# Fitting two helices to a PTS IIA surface

Exposed methionine, phenylalanine and valine side chains offer a binder something to cover, but when they lie among acids, histidines and bare backbone groups, covering them risks stripping water from polar atoms that need partners. That is the problem posed by this site on a Glc-family PTS system IIA component from Bacillota.

Target sequence: MFNLFKKKEVFTAPVAGTIIPLEEVKDPVFSQKMMGDGFAVVPSGQTVYAPMSGIISVCFPTHHAIGMKMDNGAEVLIHIGIDTVKLGGEGFKALVEQGQTIKQGDPLVHVDLNLLKTKGYDATVMVVFPNQDIKVEKITRTIKENESVGIKF

The starting design is a 66-residue minibinder with two helices: EEEEQEVTEEDIENYIRELEIALDYFEKELKEAGEEYDKAVREAIEFLRVLIRRLRKALRRLRRQQ

Predicted starting complex, target first:
Amino acid sequence: MFNLFKKKEVFTAPVAGTIIPLEEVKDPVFSQKMMGDGFAVVPSGQTVYAPMSGIISVCFPTHHAIGMKMDNGAEVLIHIGIDTVKLGGEGFKALVEQGQTIKQGDPLVHVDLNLLKTKGYDATVMVVFPNQDIKVEKITRTIKENESVGIKF
Amino acid sequence: EEEEQEVTEEDIENYIRELEIALDYFEKELKEAGEEYDKAVREAIEFLRVLIRRLRKALRRLRRQQ
Repeated sequence: MFNLFKKKEVFTAPVAGTIIPLEEVKDPVFSQKMMGDGFAVVPSGQTVYAPMSGIISVCFPTHHAIGMKMDNGAEVLIHIGIDTVKLGGEGFKALVEQGQTIKQGDPLVHVDLNLLKTKGYDATVMVVFPNQDIKVEKITRTIKENESVGIKF
Repeated sequence: EEEEQEVTEEDIENYIRELEIALDYFEKELKEAGEEYDKAVREAIEFLRVLIRRLRKALRRLRRQQ
């Protein structure tokens, strides 16, 4: 449906850092797209923000991952770090609740990057789309949170 | 151009276990919940089941490559 006076949201980076192709993540489950295609960010920022407006589908009890259903119907999984479920919630502070309605740019999770580093965890943030074929630019560059990412739904 | 990252059954099973722990949490919440929370919890369960299904498919494919 074409609607010129209704501005559609574009997908934005949930965290500042270095965007990398998903295939470069050092976790083969993610890099081989077993949970969907997407991208990753080697983070420099400590707050993860909503990449589009939608609803929190899954606020993982350990807060290392968030699943969202975005207003455009796409579902996204944001998984913060590799093997970080083992931290049992340490270093993660949820800023949202299960089922919460979210606007693009709202803070979702605070991540203590120093704690992850001290405990030897890779903090790479994976952003994947498990239920939808998307087109994503496969690039490496510095990105700020809420900056547009080349995702086509 | 797939790189030769050696994925193991354990790699896949570890993520299935991560998702199943979350699933069990939400299934317990569903048994205790009121009507509005029920809807939100059902969404979480379905999201997690989609992920688990994908990983189990990947695991079956890996096993056939032997």

All structures and binding effects here are computational estimates, and only experiments could confirm them. Each mutant is compared with the parent, the best design so far, and its substitutions carry forward only if it replaces that parent.

## The histidine pair and the face of helix 2

The mutant Q5D, D11I and E18K shows a large predicted loss. In the parent, Glu18 on helix 1 hydrogen-bonds to target His64 and His79, whereas lysine keeps only a contact with target Val85, presumably because its charged amine cannot accept those bonds. In the binder's N-terminal loop, Asp5 loses the glutamine's hydrogen bonds and Val7 disengages. Binder Ile11 gains a contact with target Pro28, but the whole binder shifts, making the blame hard to divide.

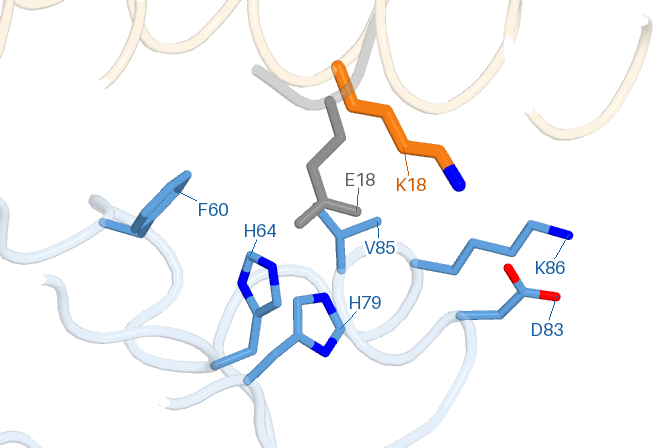
E18K near target His64, His79 and Val85, with the old side chain in gray, the new one in orange and target residues in blue. These views use one predicted model apiece and draw its polar contacts as dashes; the description keeps to bonds found in a majority of the models.

F26I with L51R is far inferior by the score. On helix 1, Ile26 keeps the phenylalanine's partners, target Val58 and Gln98. On helix 2, Leu51 lies against target Met35, Leu77 and Pro130; arginine gives up Leu77 and hydrogen-bonds to the Pro130 backbone. A charge probably suits this greasy spot poorly, and the binder also loses backbone hydrogen bonds at Ala40 and Ala44.

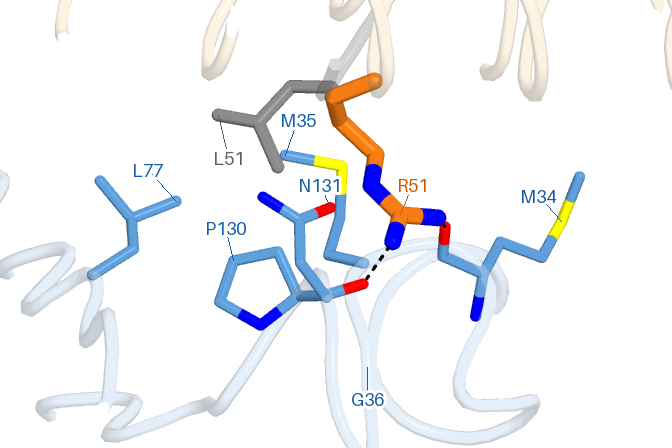
L51R among target Met35, Leu77 and Pro130.

Pairing F47L with L55M, both on helix 2, also brings a large predicted loss. The binder's Phe47 ring spreads over the target's strands, touching Ser57, Val58, Gly67, Glu75, Val76 and Leu77. Leucine reaches only target Pro130. Since binder Met55 still meets target Met34 and Met35, the missing ring is the likelier cause.

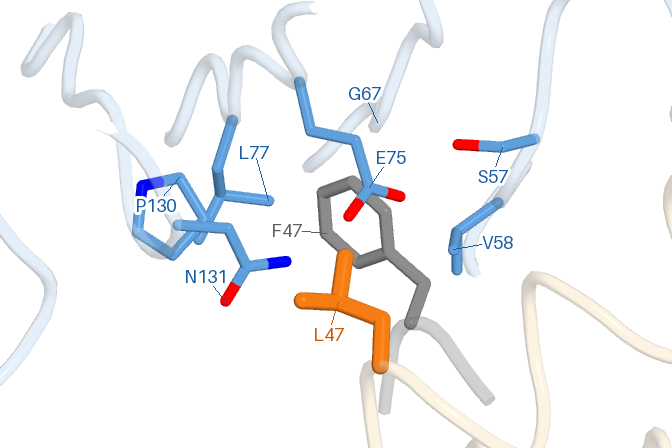
F47L with target Val58, Gly67, Leu77 and Pro130.

## The rim and the N-terminal loop

E6Q with E43T leaves the score essentially unchanged. Binder residue 6 only grazes target Pro28 in either form. On helix 2, threonine removes a negative charge near target Glu75 and rests against target Ser57. That looks like sensible chemistry, but the repulsion may be mild to begin with.

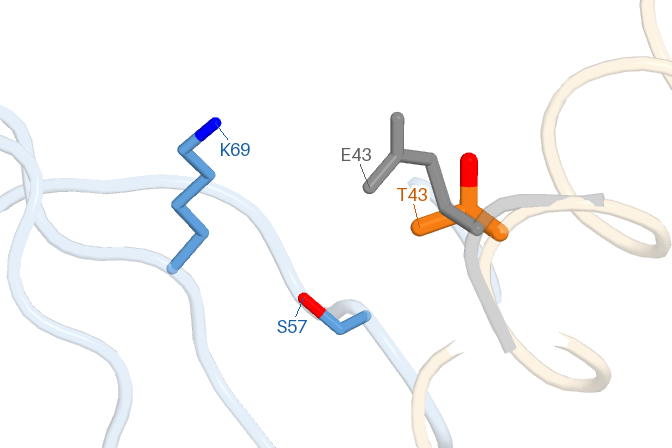
E43T beside target Ser57 and Lys69.

Q5M, E10Q and K39R together perform about like the parent in silico. Binder Gln5 hydrogen-bonds to target Val25, Ser31 and Gln32, while methionine merely brushes the surface. Binder positions 10 and 39 make no lasting contact before or after. The loop's hydrogen bonds therefore seem dispensable, perhaps because water replaces them easily.

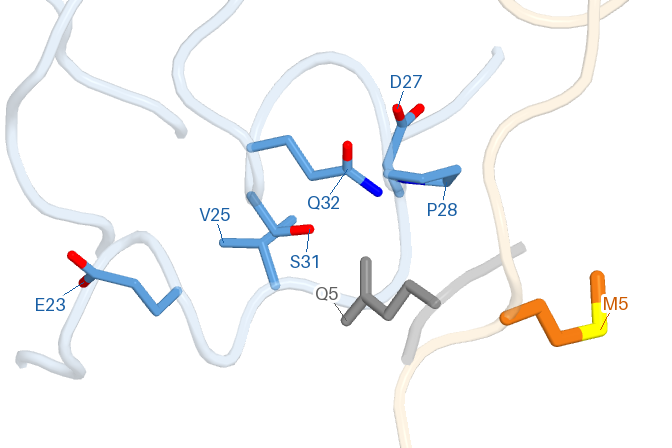
Q5M near target Val25, Pro28, Ser31 and Gln32.

Q5I with A40S yields a predicted gain and becomes the parent. Of the glutamine's interactions, binder Ile5 keeps only the backbone hydrogen bond to target Gln32. Ser40 on helix 2 bonds through its backbone to target Gln98, as alanine does. Elsewhere, binder Ala44 loses its bond to target Ser57, and binder Leu51 leaves target Leu77. These contacts do not explain the gain.

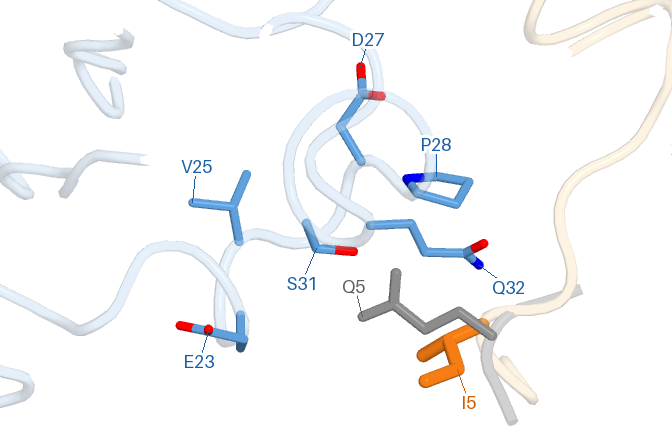
Q5I near target Pro28, Ser31 and Gln32.

## The target's strands and methionine loop

Against this new parent, F47V with L55Y underperforms in silico. Binder Val47 retains only target Val58 from the ring's broad footprint. Binder Tyr55 adds hydrogen bonds to the backbone of target Met34 and Met35, but its neighbor Arg54 loses those to target Lys33 and Met34. The exchange apparently cannot make up for the uncovered strands.

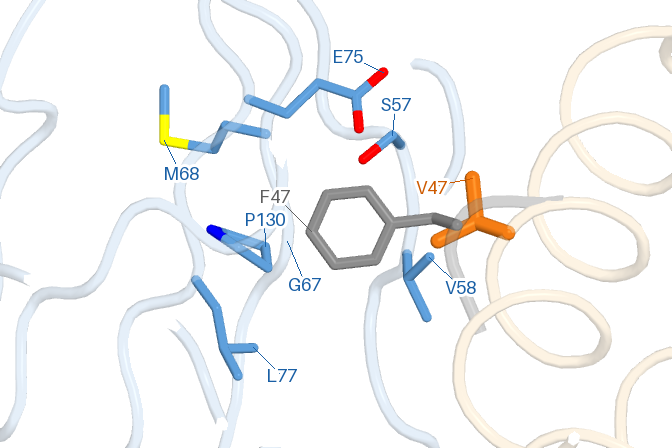
F47V with target Ser57, Val58, Gly67 and Leu77.

A large predicted loss follows Y25R with F47S. On helix 1, arginine still leans on target Pro61 as tyrosine does. Binder Ser47, small and polar, hardly reaches target Val58 and Glu75, and nearby binder Leu51 loses target Met35. The ring may help seat this whole stretch of helix 2.

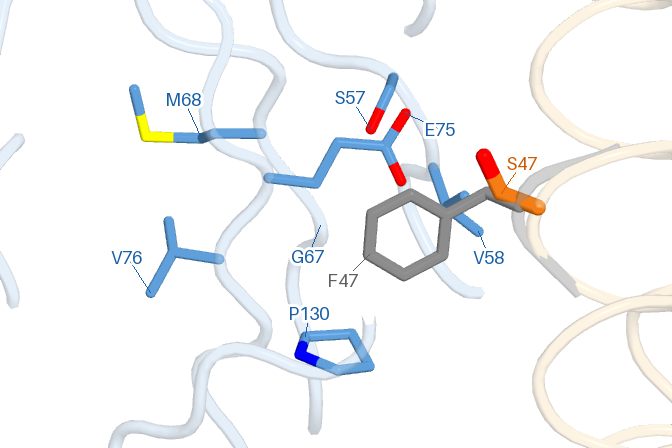
F47S with target Ser57, Val58 and Glu75.

The combination D11F, F26M and A58L is inferior by the score. Binder Met26 keeps target Val58 and Gln98, and Leu58, late in helix 2, keeps target Met34. Phe11 on helix 1 adds packing against target Asp27 and Pro28, while the binder's Ile5 and Val7 lose their hold on that region. The new ring may simply displace the loop.

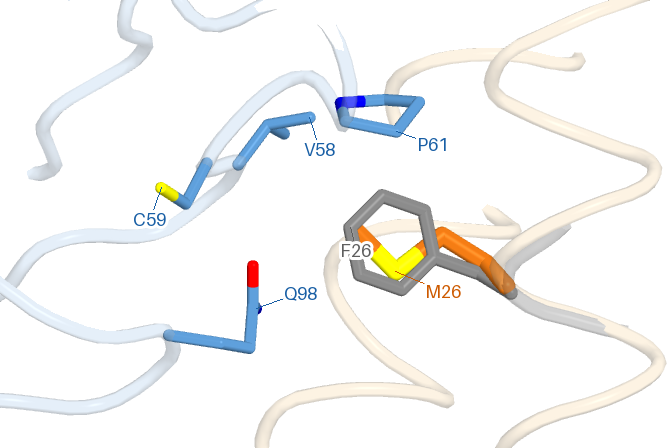
F26M beside target Val58, Pro61 and Gln98.

Y15T, F47M and V50L produce a predicted loss. Tyr15 on helix 1 hydrogen-bonds to target Asp27 and covers target Val29, Phe30 and Met35; the shorter threonine misses Asp27 and Phe30. Binder Met47 touches just target Val58 and Pro130, while binder position 50 stays marginal. Removing two aromatic rings probably costs more than the scattered new contacts return.

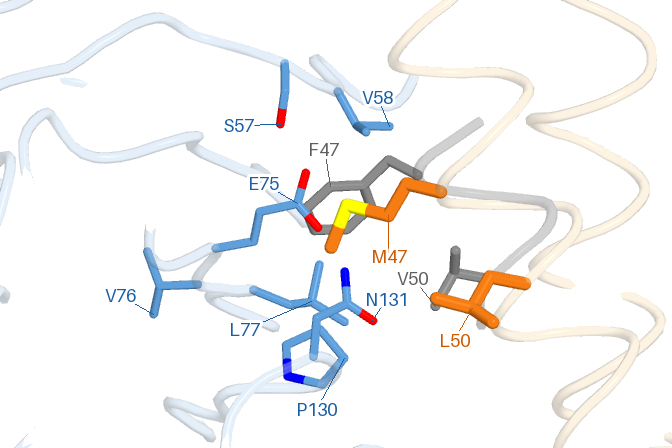
F47M and V50L with target Val58, Leu77, Pro130 and Asn131.

With Y25P, F47M and L51Y, the design underperforms heavily in silico. Binder Met47 again covers less than the ring, this time reaching target Val58 and Glu75. Binder Tyr51 keeps target Met35 and Pro130, and binder Pro25 keeps target Pro61. Proline lacks the amide hydrogen that a helix uses, however, so strain in helix 1 may contribute.

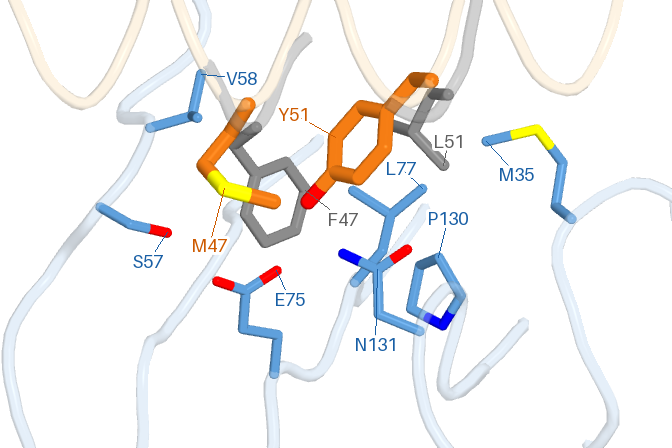
F47M and L51Y with target Met35, Val58, Glu75 and Pro130.

## Helix 1 and the surface around target Phe60

A22M with L51M is far inferior by the score. Binder Ala22 sits against target Phe60, and methionine extends to target Pro61 as well. Binder Met51 keeps the leucine's partners. Meanwhile binder Glu18 loses its bond to target His79 and its packing with target His64, suggesting that bulk one helical turn away disturbs it.

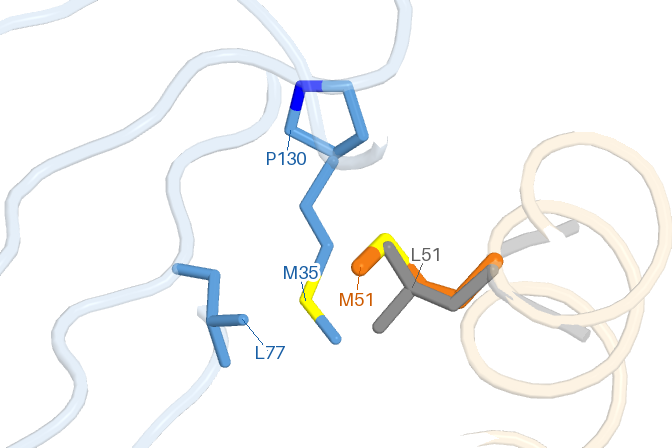
L51M among target Met35, Leu77 and Pro130.

L19F, F26L and L51K give a large predicted loss. On helix 1, Phe19 adds target Met35 to the leucine's contact with target Phe60, but Leu26 no longer holds the target. Binder Lys51 trades target Met35 for a hydrogen bond to target Asn131, and binder Phe47 loses much of its footprint. A charge at binder position 51 again looks unsuitable, though it is not tested alone.

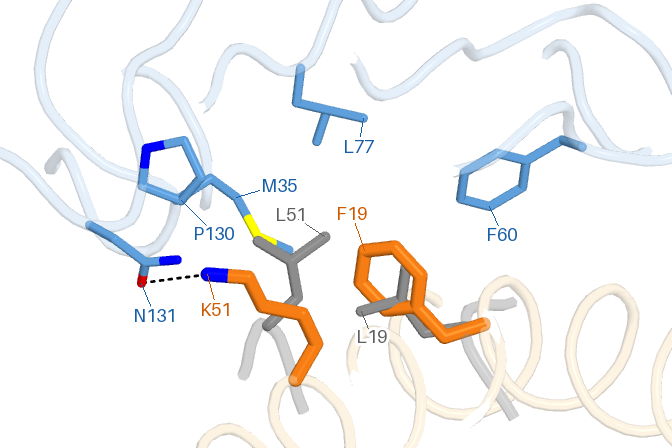
L51K and L19F with target Met35, Phe60, Pro130 and Asn131.

The mutant carrying E6D, Y15W and F26R underperforms by a wide margin in silico. Binder Trp15 preserves the tyrosine's interactions and adds target His79, while binder Asp6 remains peripheral. Binder Arg26 hydrogen-bonds to the backbone of target Cys59 but abandons target Val58. Lost nonpolar cover is a plausible cause, although the bulkier tryptophan cannot be cleared.

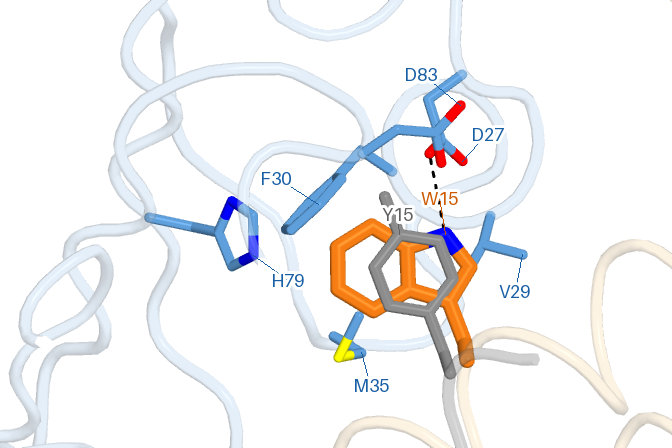
Y15W with target Asp27, Phe30, Met35 and His79.

A22G with F26A leads to a large predicted loss. Binder Gly22 scarcely reaches target Phe60, and binder Ala26 has no stable partner. The binder's Leu19, Ser40 and Phe47 each shed an interaction too. Trimming both side chains probably leaves a gap at the interface, and glycine may also loosen the helix.

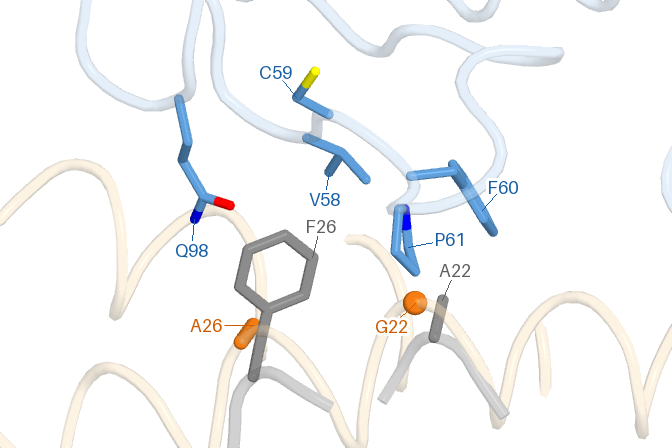
F26A and A22G with target Val58, Phe60 and Gln98.

By the score, Y15R, A22L and L48E make a far inferior mutant. Binder Arg15 forms a salt bridge with target Asp27 but sacrifices the tyrosine's packing. On helix 2, Leu48 covers target Val58 and Phe60, a nonpolar patch that glutamate all but leaves. Binder Leu22 extends to target Pro61, and binder Glu18 loses target His64. One salt bridge seems poor compensation for so much hydrophobic contact.

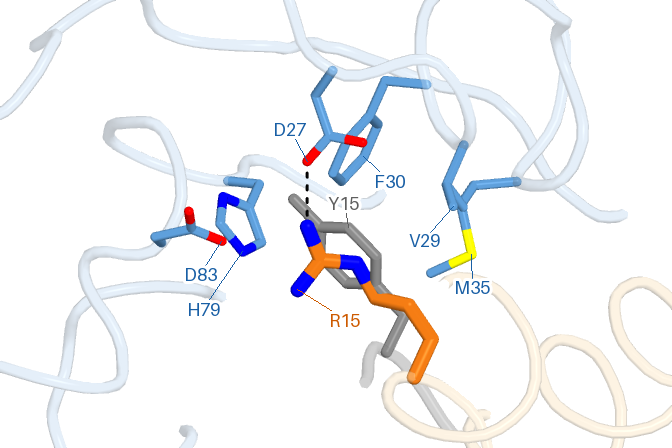
Y15R with target Asp27, Val29, Phe30 and Met35.

L19Y with A22D comes out roughly level with the parent in silico. Binder Tyr19 spans target Met35 and Phe60, where leucine meets only Phe60. Binder Asp22 stays against target Phe60, while binder Glu18 loses its bond to target His79. Benefits and costs may cancel here, but alanine is evidently not the only workable residue at binder position 22.

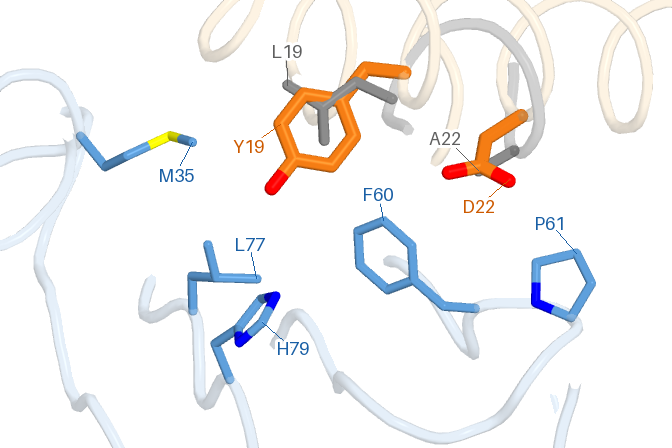
L19Y and A22D with target Met35, Phe60 and His79.

L19F, Y37R and D38A together outperform the parent in silico and are kept. Binder Phe19 bridges target Met35 and Phe60, both natural partners for an aromatic ring. On helix 2, Arg37 reaches target Gln98 where tyrosine has no steady contact, and position 38 stays off the interface. Binder Leu51 regains target Leu77, though binder Leu55 loses target Met34. Fuller packing may explain the gain, but no single substitution can claim it.

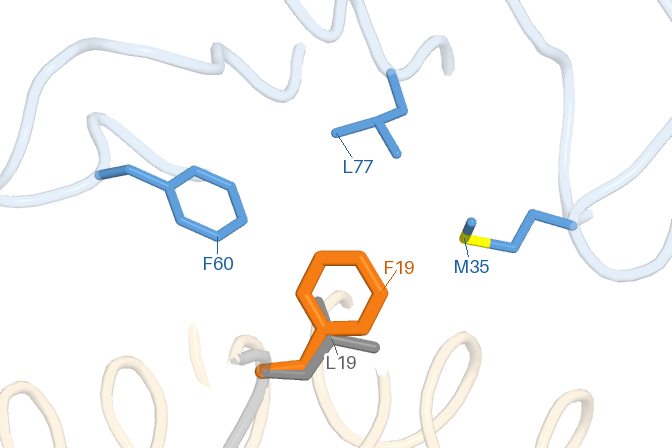
L19F with target Met35, Phe60 and Leu77.

## The whole interface

This last mutant is the best design overall, superior to the start by the score. It carries Q5I, L19F, Y37R, D38A and A40S, and in its predicted complex binder Ser40 makes additional hydrogen bonds to target Gln98 and the backbone of target Gly99.

Final sequence: EEEEIEVTEEDIENYIREFEIALDYFEKELKEAGEERAKSVREAIEFLRVLIRRLRKALRRLRRQQ

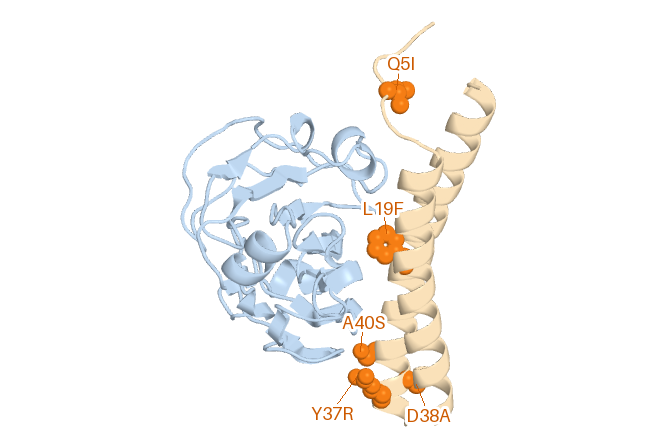
The final complex, with the target in pale blue, the binder in pale orange and side chains that differ from the start as orange spheres.

The predictions favor a continuous nonpolar face built around aromatic rings, although every mutant combines substitutions and each positional preference is an inference. The clearest is for binder Phe47 over the target's strands, followed by binder Phe26 against target Val58 and Gln98. Every mutant replacing either shows a predicted loss. Between the target's Met35, Val58, Phe60 and Leu77, the favored binder side chains are leucines at 48 and 51 and an aromatic ring at 19.

Around that core, the predictions favor polar groups with specific partners: binder Tyr15 packing as it bonds to target Asp27, binder Glu18 facing the target's two histidines, and binder Arg54 bonding to the target backbone. Binder position 22 appears to suit a compact side chain, while 5, 6 and 43 are more forgiving. The changes to avoid in the binder are shrinking the rings at 26 and 47, putting charge at 48 or 51, placing proline or glycine within helix 1, and giving up broad packing for a single new polar bond.